The target is a thioesterase domain-containing protein from Pseudomonadota.

Target sequence: MTDTGNNSLSIRIYYEDTDAGGIVYHANYLKYFERGRTEALRRVHGDISNLASDPASPILFVVASIQVDFKRPGHLDDIIRIKTDLVHAKGARLIFDQRAYRGDTLLVRADVVVAATDGTGRPCRLPASLAAALLPNGSAAN

Starting minibinder: HSAIERARALARLREELMLAFADKPQERYLRRRAQGPDVSVSMRIDFEFVLFNGGLALVYRATLEERDADDPDDEQ

All structures and outcomes here are computed, so each verdict reflects a prediction rather than an experiment.

What happens if we change the binder's arginine 8 to lysine, alanine 22 to glycine and phenylalanine 49 to glutamine? The candidate scores far below its parent, the best design so far, and cannot be placed reliably. In the parent's helix, Arg8 hydrogen-bonds to the backbone of target Ala52, and Ala22 rests against target Ala27 and Leu30; on its first strand, Phe49 grazes target Gly121. Glycine may loosen the helix, but the edits cannot be separated.

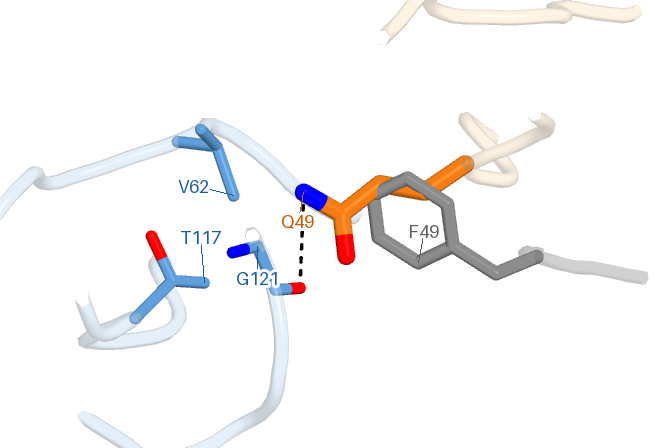
Phenylalanine 49 to glutamine near target Val62, Thr117 and Gly121, with the old side chain gray, the new orange and the target blue. In every panel, a dashed line is a polar contact in that particular model; the text goes by what most predictions agree on, which may be fewer bonds.

How about arginine 33 to leucine with isoleucine 45 to asparagine? This pair is expected to hurt badly, and no trustworthy complex emerges. Binder Arg33 is marginal, but Ile45 pairs backbones with target Ile66 and packs against it. Polar asparagine probably suits that greasy neighbor poorly.

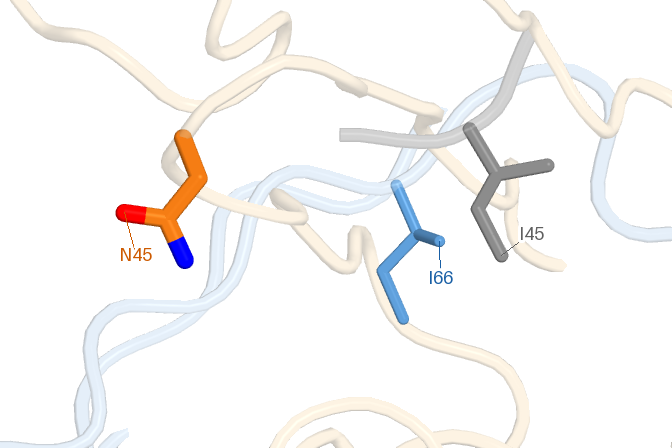
Isoleucine 45 to asparagine beside target Ile66, overlaid on the parent's pose.

What comes of alanine 7 to phenylalanine and alanine 11 to leucine, both in the helix? The candidate scores about level, and the parent stays. The larger side chains settle against target Leu60, Val62 and the Gly119 loop, but binder Ile4 and Arg8 lose contacts in the same area, so gains may cancel losses.

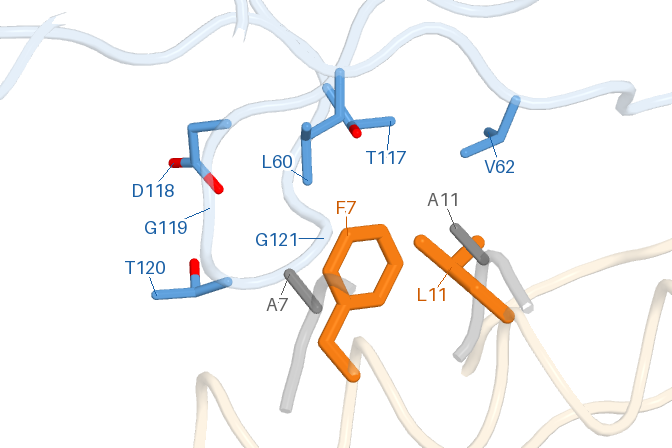
Alanine 7 to phenylalanine and alanine 11 to leucine near target Leu60, Val62 and Thr117 through Gly121.

Where do isoleucine 4 to glutamate and alanine 69 to leucine take us? Little change is expected, and neither is kept. Near the start of the binder's helix, Glu4 still touches target Gly119 but gives up Pro58 and Leu60. In the binder's tail, Leu69 reaches target Lys71, where alanine had no lasting contact.

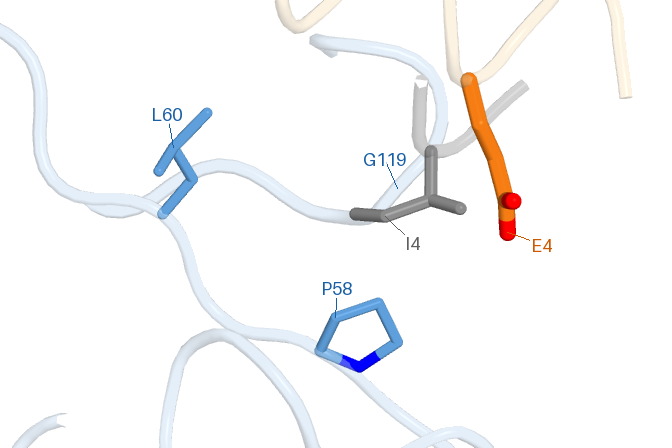
Isoleucine 4 to glutamate near target Pro58, Leu60 and Gly119.

And isoleucine 4 to valine with arginine 33 to glutamate? This scores alongside the parent, which we retain. Valine preserves the backbone bond to target Gly119 but loses Pro58 and Leu60, while binder Glu33 sheds arginine's faint contacts. Neither helix side chain seems essential.

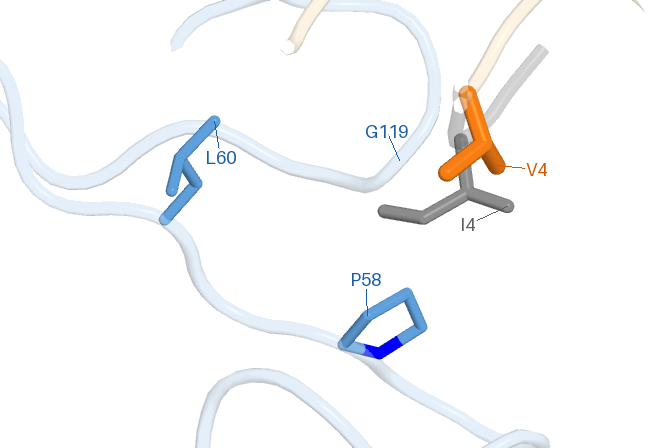
Isoleucine 4 to valine near target Pro58, Leu60 and Gly119.

What would you expect from arginine 14 to proline and aspartate 23 to isoleucine? The candidate falls far below the parent, with no dependable placement. Binder Arg14 lies against target Val62 and bonds to the Val63 backbone, while binder Asp23 bonds to the backbone of target His26 and Ala27. Neither replacement side chain can hydrogen-bond, and proline probably disrupts the middle of the helix.

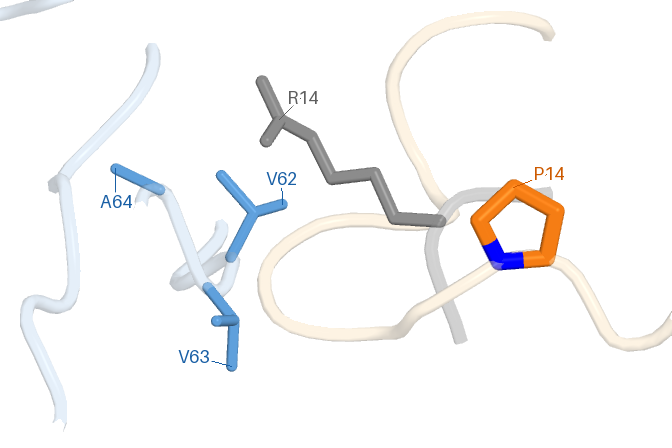
Arginine 14 to proline near target Val62, Val63 and Ala64, overlaid on the parent's pose.

How do arginine 8 to isoleucine, valine 39 to leucine and aspartate 73 to glutamate fare? They are expected to hurt greatly, leaving the binder's position uncertain. Its loop residues Val39 and Asp73 hardly engage the target, so suspicion falls on losing Arg8's bond to target Ala52. Both candidates replacing Arg8 score poorly, though neither changes it alone.

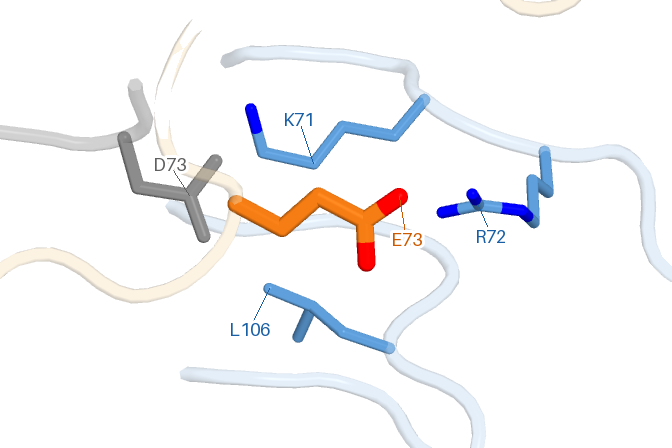
Aspartate 73 to glutamate near target Lys71, Arg72 and Leu106, overlaid on the parent's pose.

What if we combine leucine 17 to valine, aspartate 23 to glutamate and alanine 69 to leucine? This scores above the parent and replaces it. In the binder's helix, position 17 remains without steady contact, and Glu23 loses aspartate's bonds to target His26 and Ala27. Binder Leu69 again meets target Lys71, but that edit brought no net gain earlier, so the contacts leave the improvement unexplained.

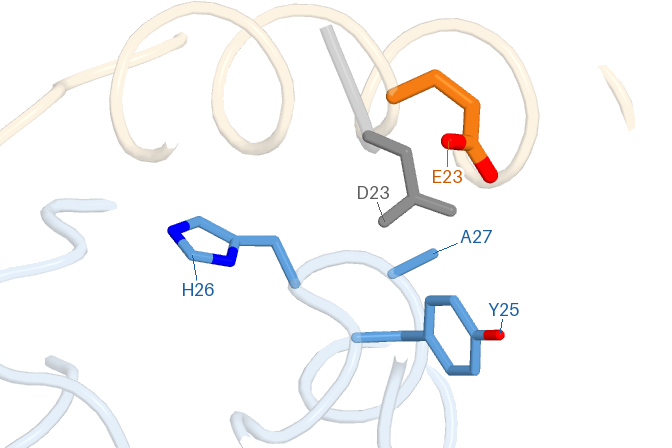
Aspartate 23 to glutamate near target Tyr25, His26 and Ala27.

From this parent, what do proline 25 to alanine and serine 40 to alanine do? They are expected to help, and both carry forward. Binder Ala25 keeps proline's contact with target Phe70 but drops His26, and Ala40 sits against target Lys71 as serine did. Nearby on the strand, binder Ser42 gains a hydrogen bond to target Gln67. Removing a proline may steady the helix, although neither edit is tested alone.

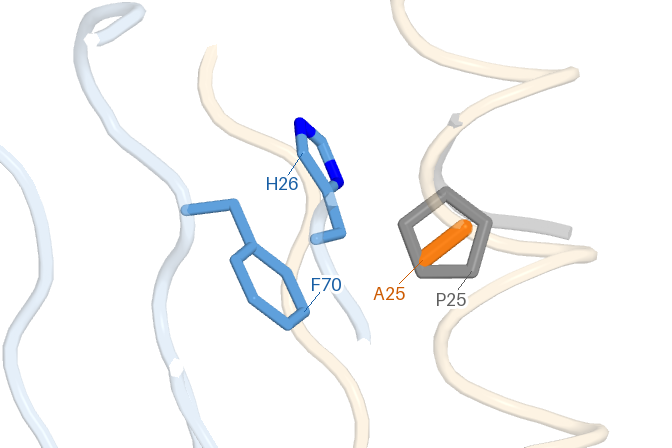
Proline 25 to alanine beside target His26 and Phe70.

What about alanine 11 to tyrosine, leucine 19 to threonine and phenylalanine 49 to methionine? Scoring above the parent, this candidate takes its place. Binder Tyr11 presses on target Val62, which alanine only brushed. Thr19 surrenders leucine's packing against target Ala27, Leu30 and Lys31, and Met49 stays peripheral. Elsewhere, binder Asp74 gains a salt bridge to target Arg109, while binder Ile4 and Arg8 lose contacts. Covering hydrophobic Val62 may contribute, but leucine did that earlier without a net benefit.

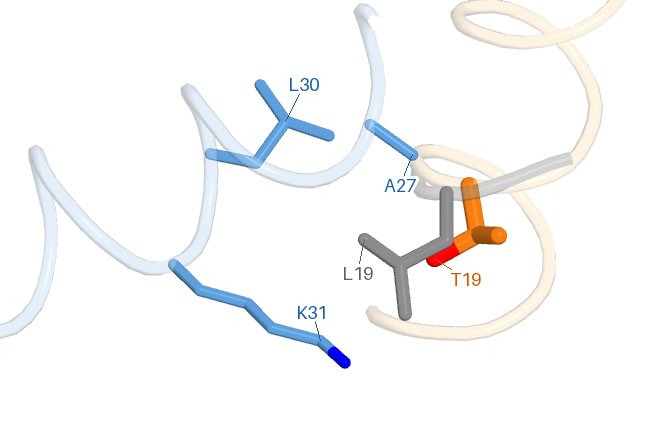
Leucine 19 to threonine near target Ala27, Leu30 and Lys31.

How does methionine 43 to valine with glutamine 76 to tyrosine compare? It scores about the same, so the parent stands. Binder Val43 loses methionine's packing with target Val68 but keeps the backbone pairing, which may matter more at this strand position. At the binder's tip, Tyr76 only skims target Arg99 and Tyr101.

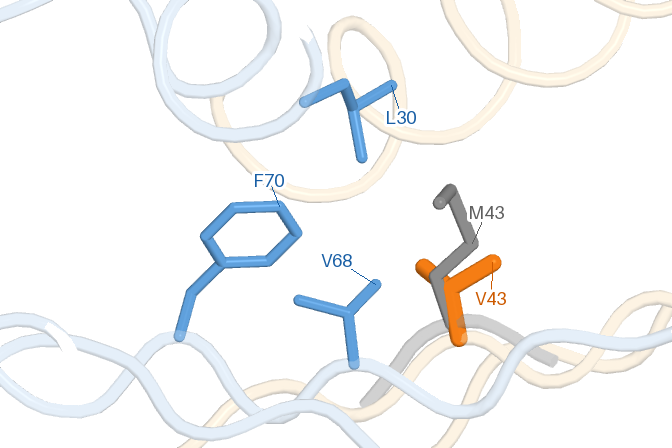
Methionine 43 to valine near target Leu30, Val68 and Phe70.

What follows from arginine 14 to lysine, alanine 25 to valine and glutamine 26 to isoleucine? Together they are expected to hurt severely. Binder Lys14 keeps the bond to target Val63 but leaves Val62, and Val25 adds contact with target His26. Binder Ile26 loses glutamine's hydrogen bonds to target Asp19 and His26. Those losses may matter, and adjacent beta-branched residues may also destabilize the helix.

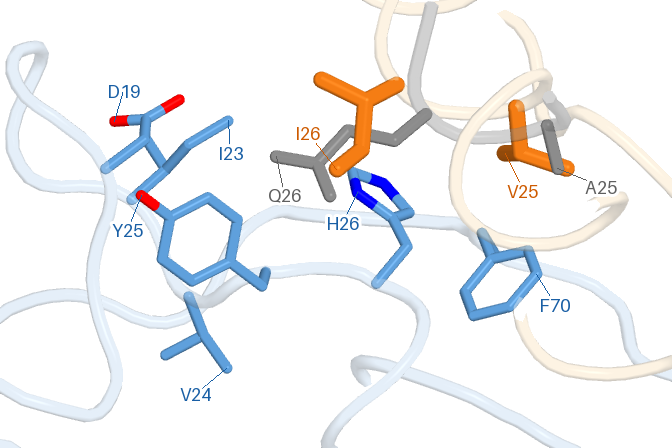
Glutamine 26 to isoleucine and alanine 25 to valine near target Asp19, His26 and Phe70.

And glutamine 26 to leucine with glutamine 76 to arginine? The candidate roughly ties with the parent and is set aside. Binder Leu26 loses the bond to target Asp19 but nestles against Tyr25 and His26, retaining a bond from its own backbone to the latter. The Asp19 bond therefore looks dispensable. Binder Arg76 meets mixed target charges, attracting Asp85 and Asp97 while approaching Lys83 and Arg99.

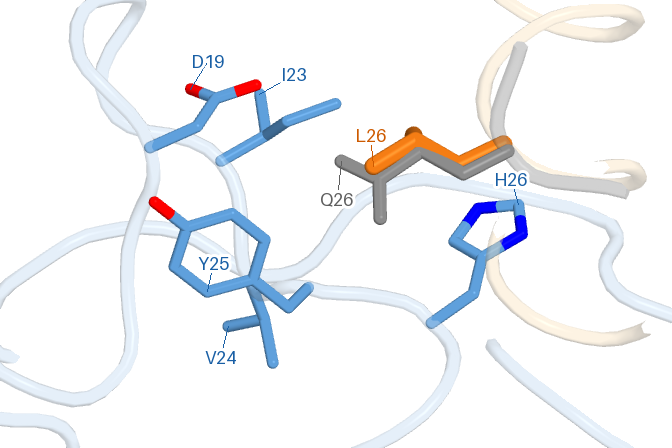
Glutamine 26 to leucine near target Asp19, Tyr25 and His26.

What do you predict for tyrosine 29 to lysine, isoleucine 45 to threonine and aspartate 68 to tyrosine? The score drops far below the parent's, and no reliable arrangement appears. In the parent, Tyr29 leans from the helix onto target His26, Ile45 lies against target Ile66, and the tail's Asp68 grazes target Lys71. Once again a more polar residue at binder position 45 accompanies a collapse, though the other edits may contribute.

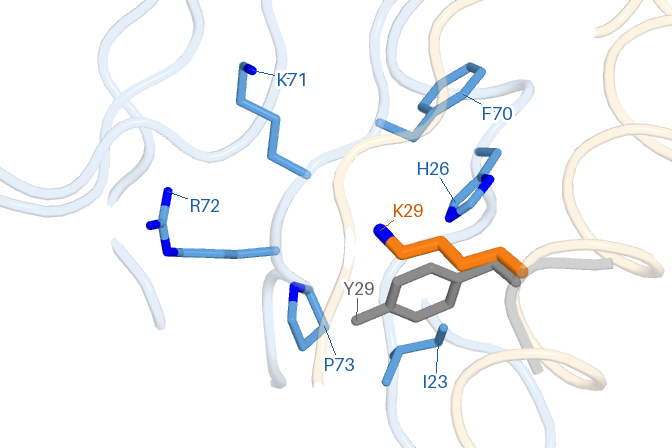
Tyrosine 29 to lysine near target Ile23, His26 and Phe70 through Pro73, overlaid on the parent's pose.

What is the effect of tyrosine 11 to leucine with arginine 14 to glutamine? Hardly any is expected, and the parent remains. Leucine covers target Val62 as tyrosine does. Glutamine preserves the hydrogen bond to the backbone of target Val63 and shifts its packing there from Val62, suggesting that binder position 14 can do without a positive charge.

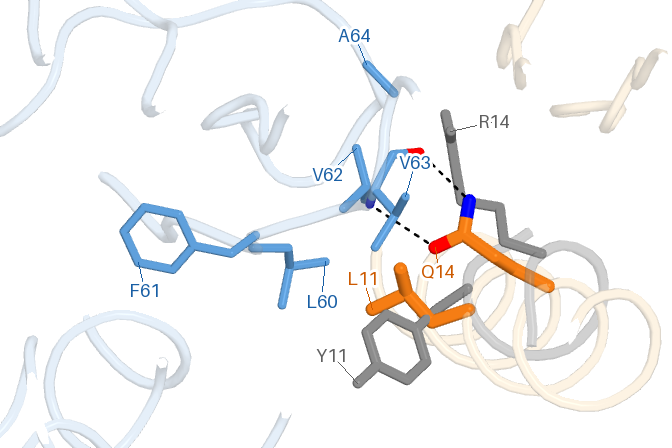
Arginine 14 to glutamine and tyrosine 11 to leucine along target Leu60 through Ala64.

How do isoleucine 4 to valine, tyrosine 11 to alanine and aspartate 46 to glutamate turn out? They score close to the parent and are not adopted. Binder Val4 gains target Pro58, while Ala11 scarcely reaches target Val62. On the binder's strand, Glu46 trades a hydrogen bond to target Ser65 for packing, and Arg44 also loses its bond to that serine. Bulk at position 11 thus appears optional.

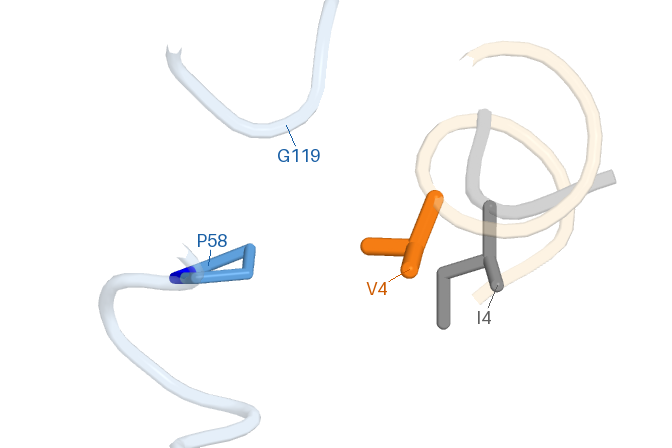
Isoleucine 4 to valine near target Pro58 and Gly119.

The best design overall carries Tyr11, Val17, Thr19, Glu23, Ala25, Ala40, Met49 and Leu69. It scores far above the start, and its interface is predicted with confidence.

Final sequence: HSAIERARALYRLREEVMTAFAEKAQERYLRRRAQGPDVAVSMRIDFEMVLFNGGLALVYRATLEERDLDDPDDEQ

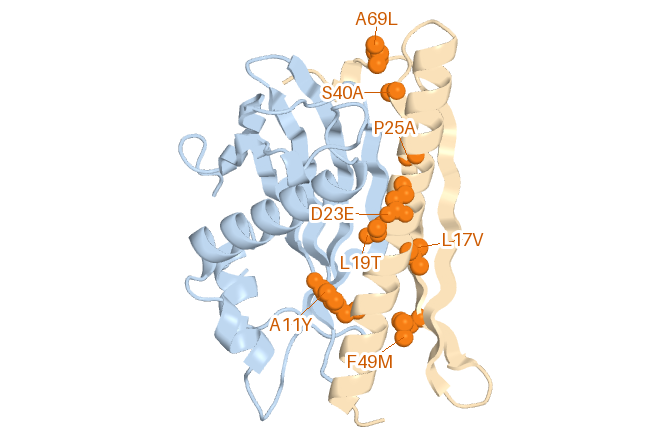
The final complex, with the target pale blue, the binder pale orange and side chains that differ from the start as orange spheres.

So what does this target want? The predictions favor a binder strand whose positions 41, 43, 45 and 47 pair backbones with target Phe70, Val68, Ile66 and Ala64. Hydrophobic side chains suit this row, apparently isoleucine at 45 especially, while 43 accepts methionine or valine.

Along the binder's helix, they favor keeping Arg8, a hydrogen-bond donor at 14 for the backbone of target Val63, and Met18 against target Val63 and Ile66. Alanines at 22 and 25, glutamine or leucine at 26 and tyrosine at 29 fit around target His26 and Phe70. In the binder's tail, the favored design sets Leu69 against target Lys71 and acidic residues beside target Lys71, Arg72 and Arg109. Binder positions 4, 11 and 76 tolerate variety.

The predictions argue against polar residues at 45, and against proline, glycine or neighboring beta-branched residues where the helix meets the target. Each warning is an inference, since every candidate combines edits.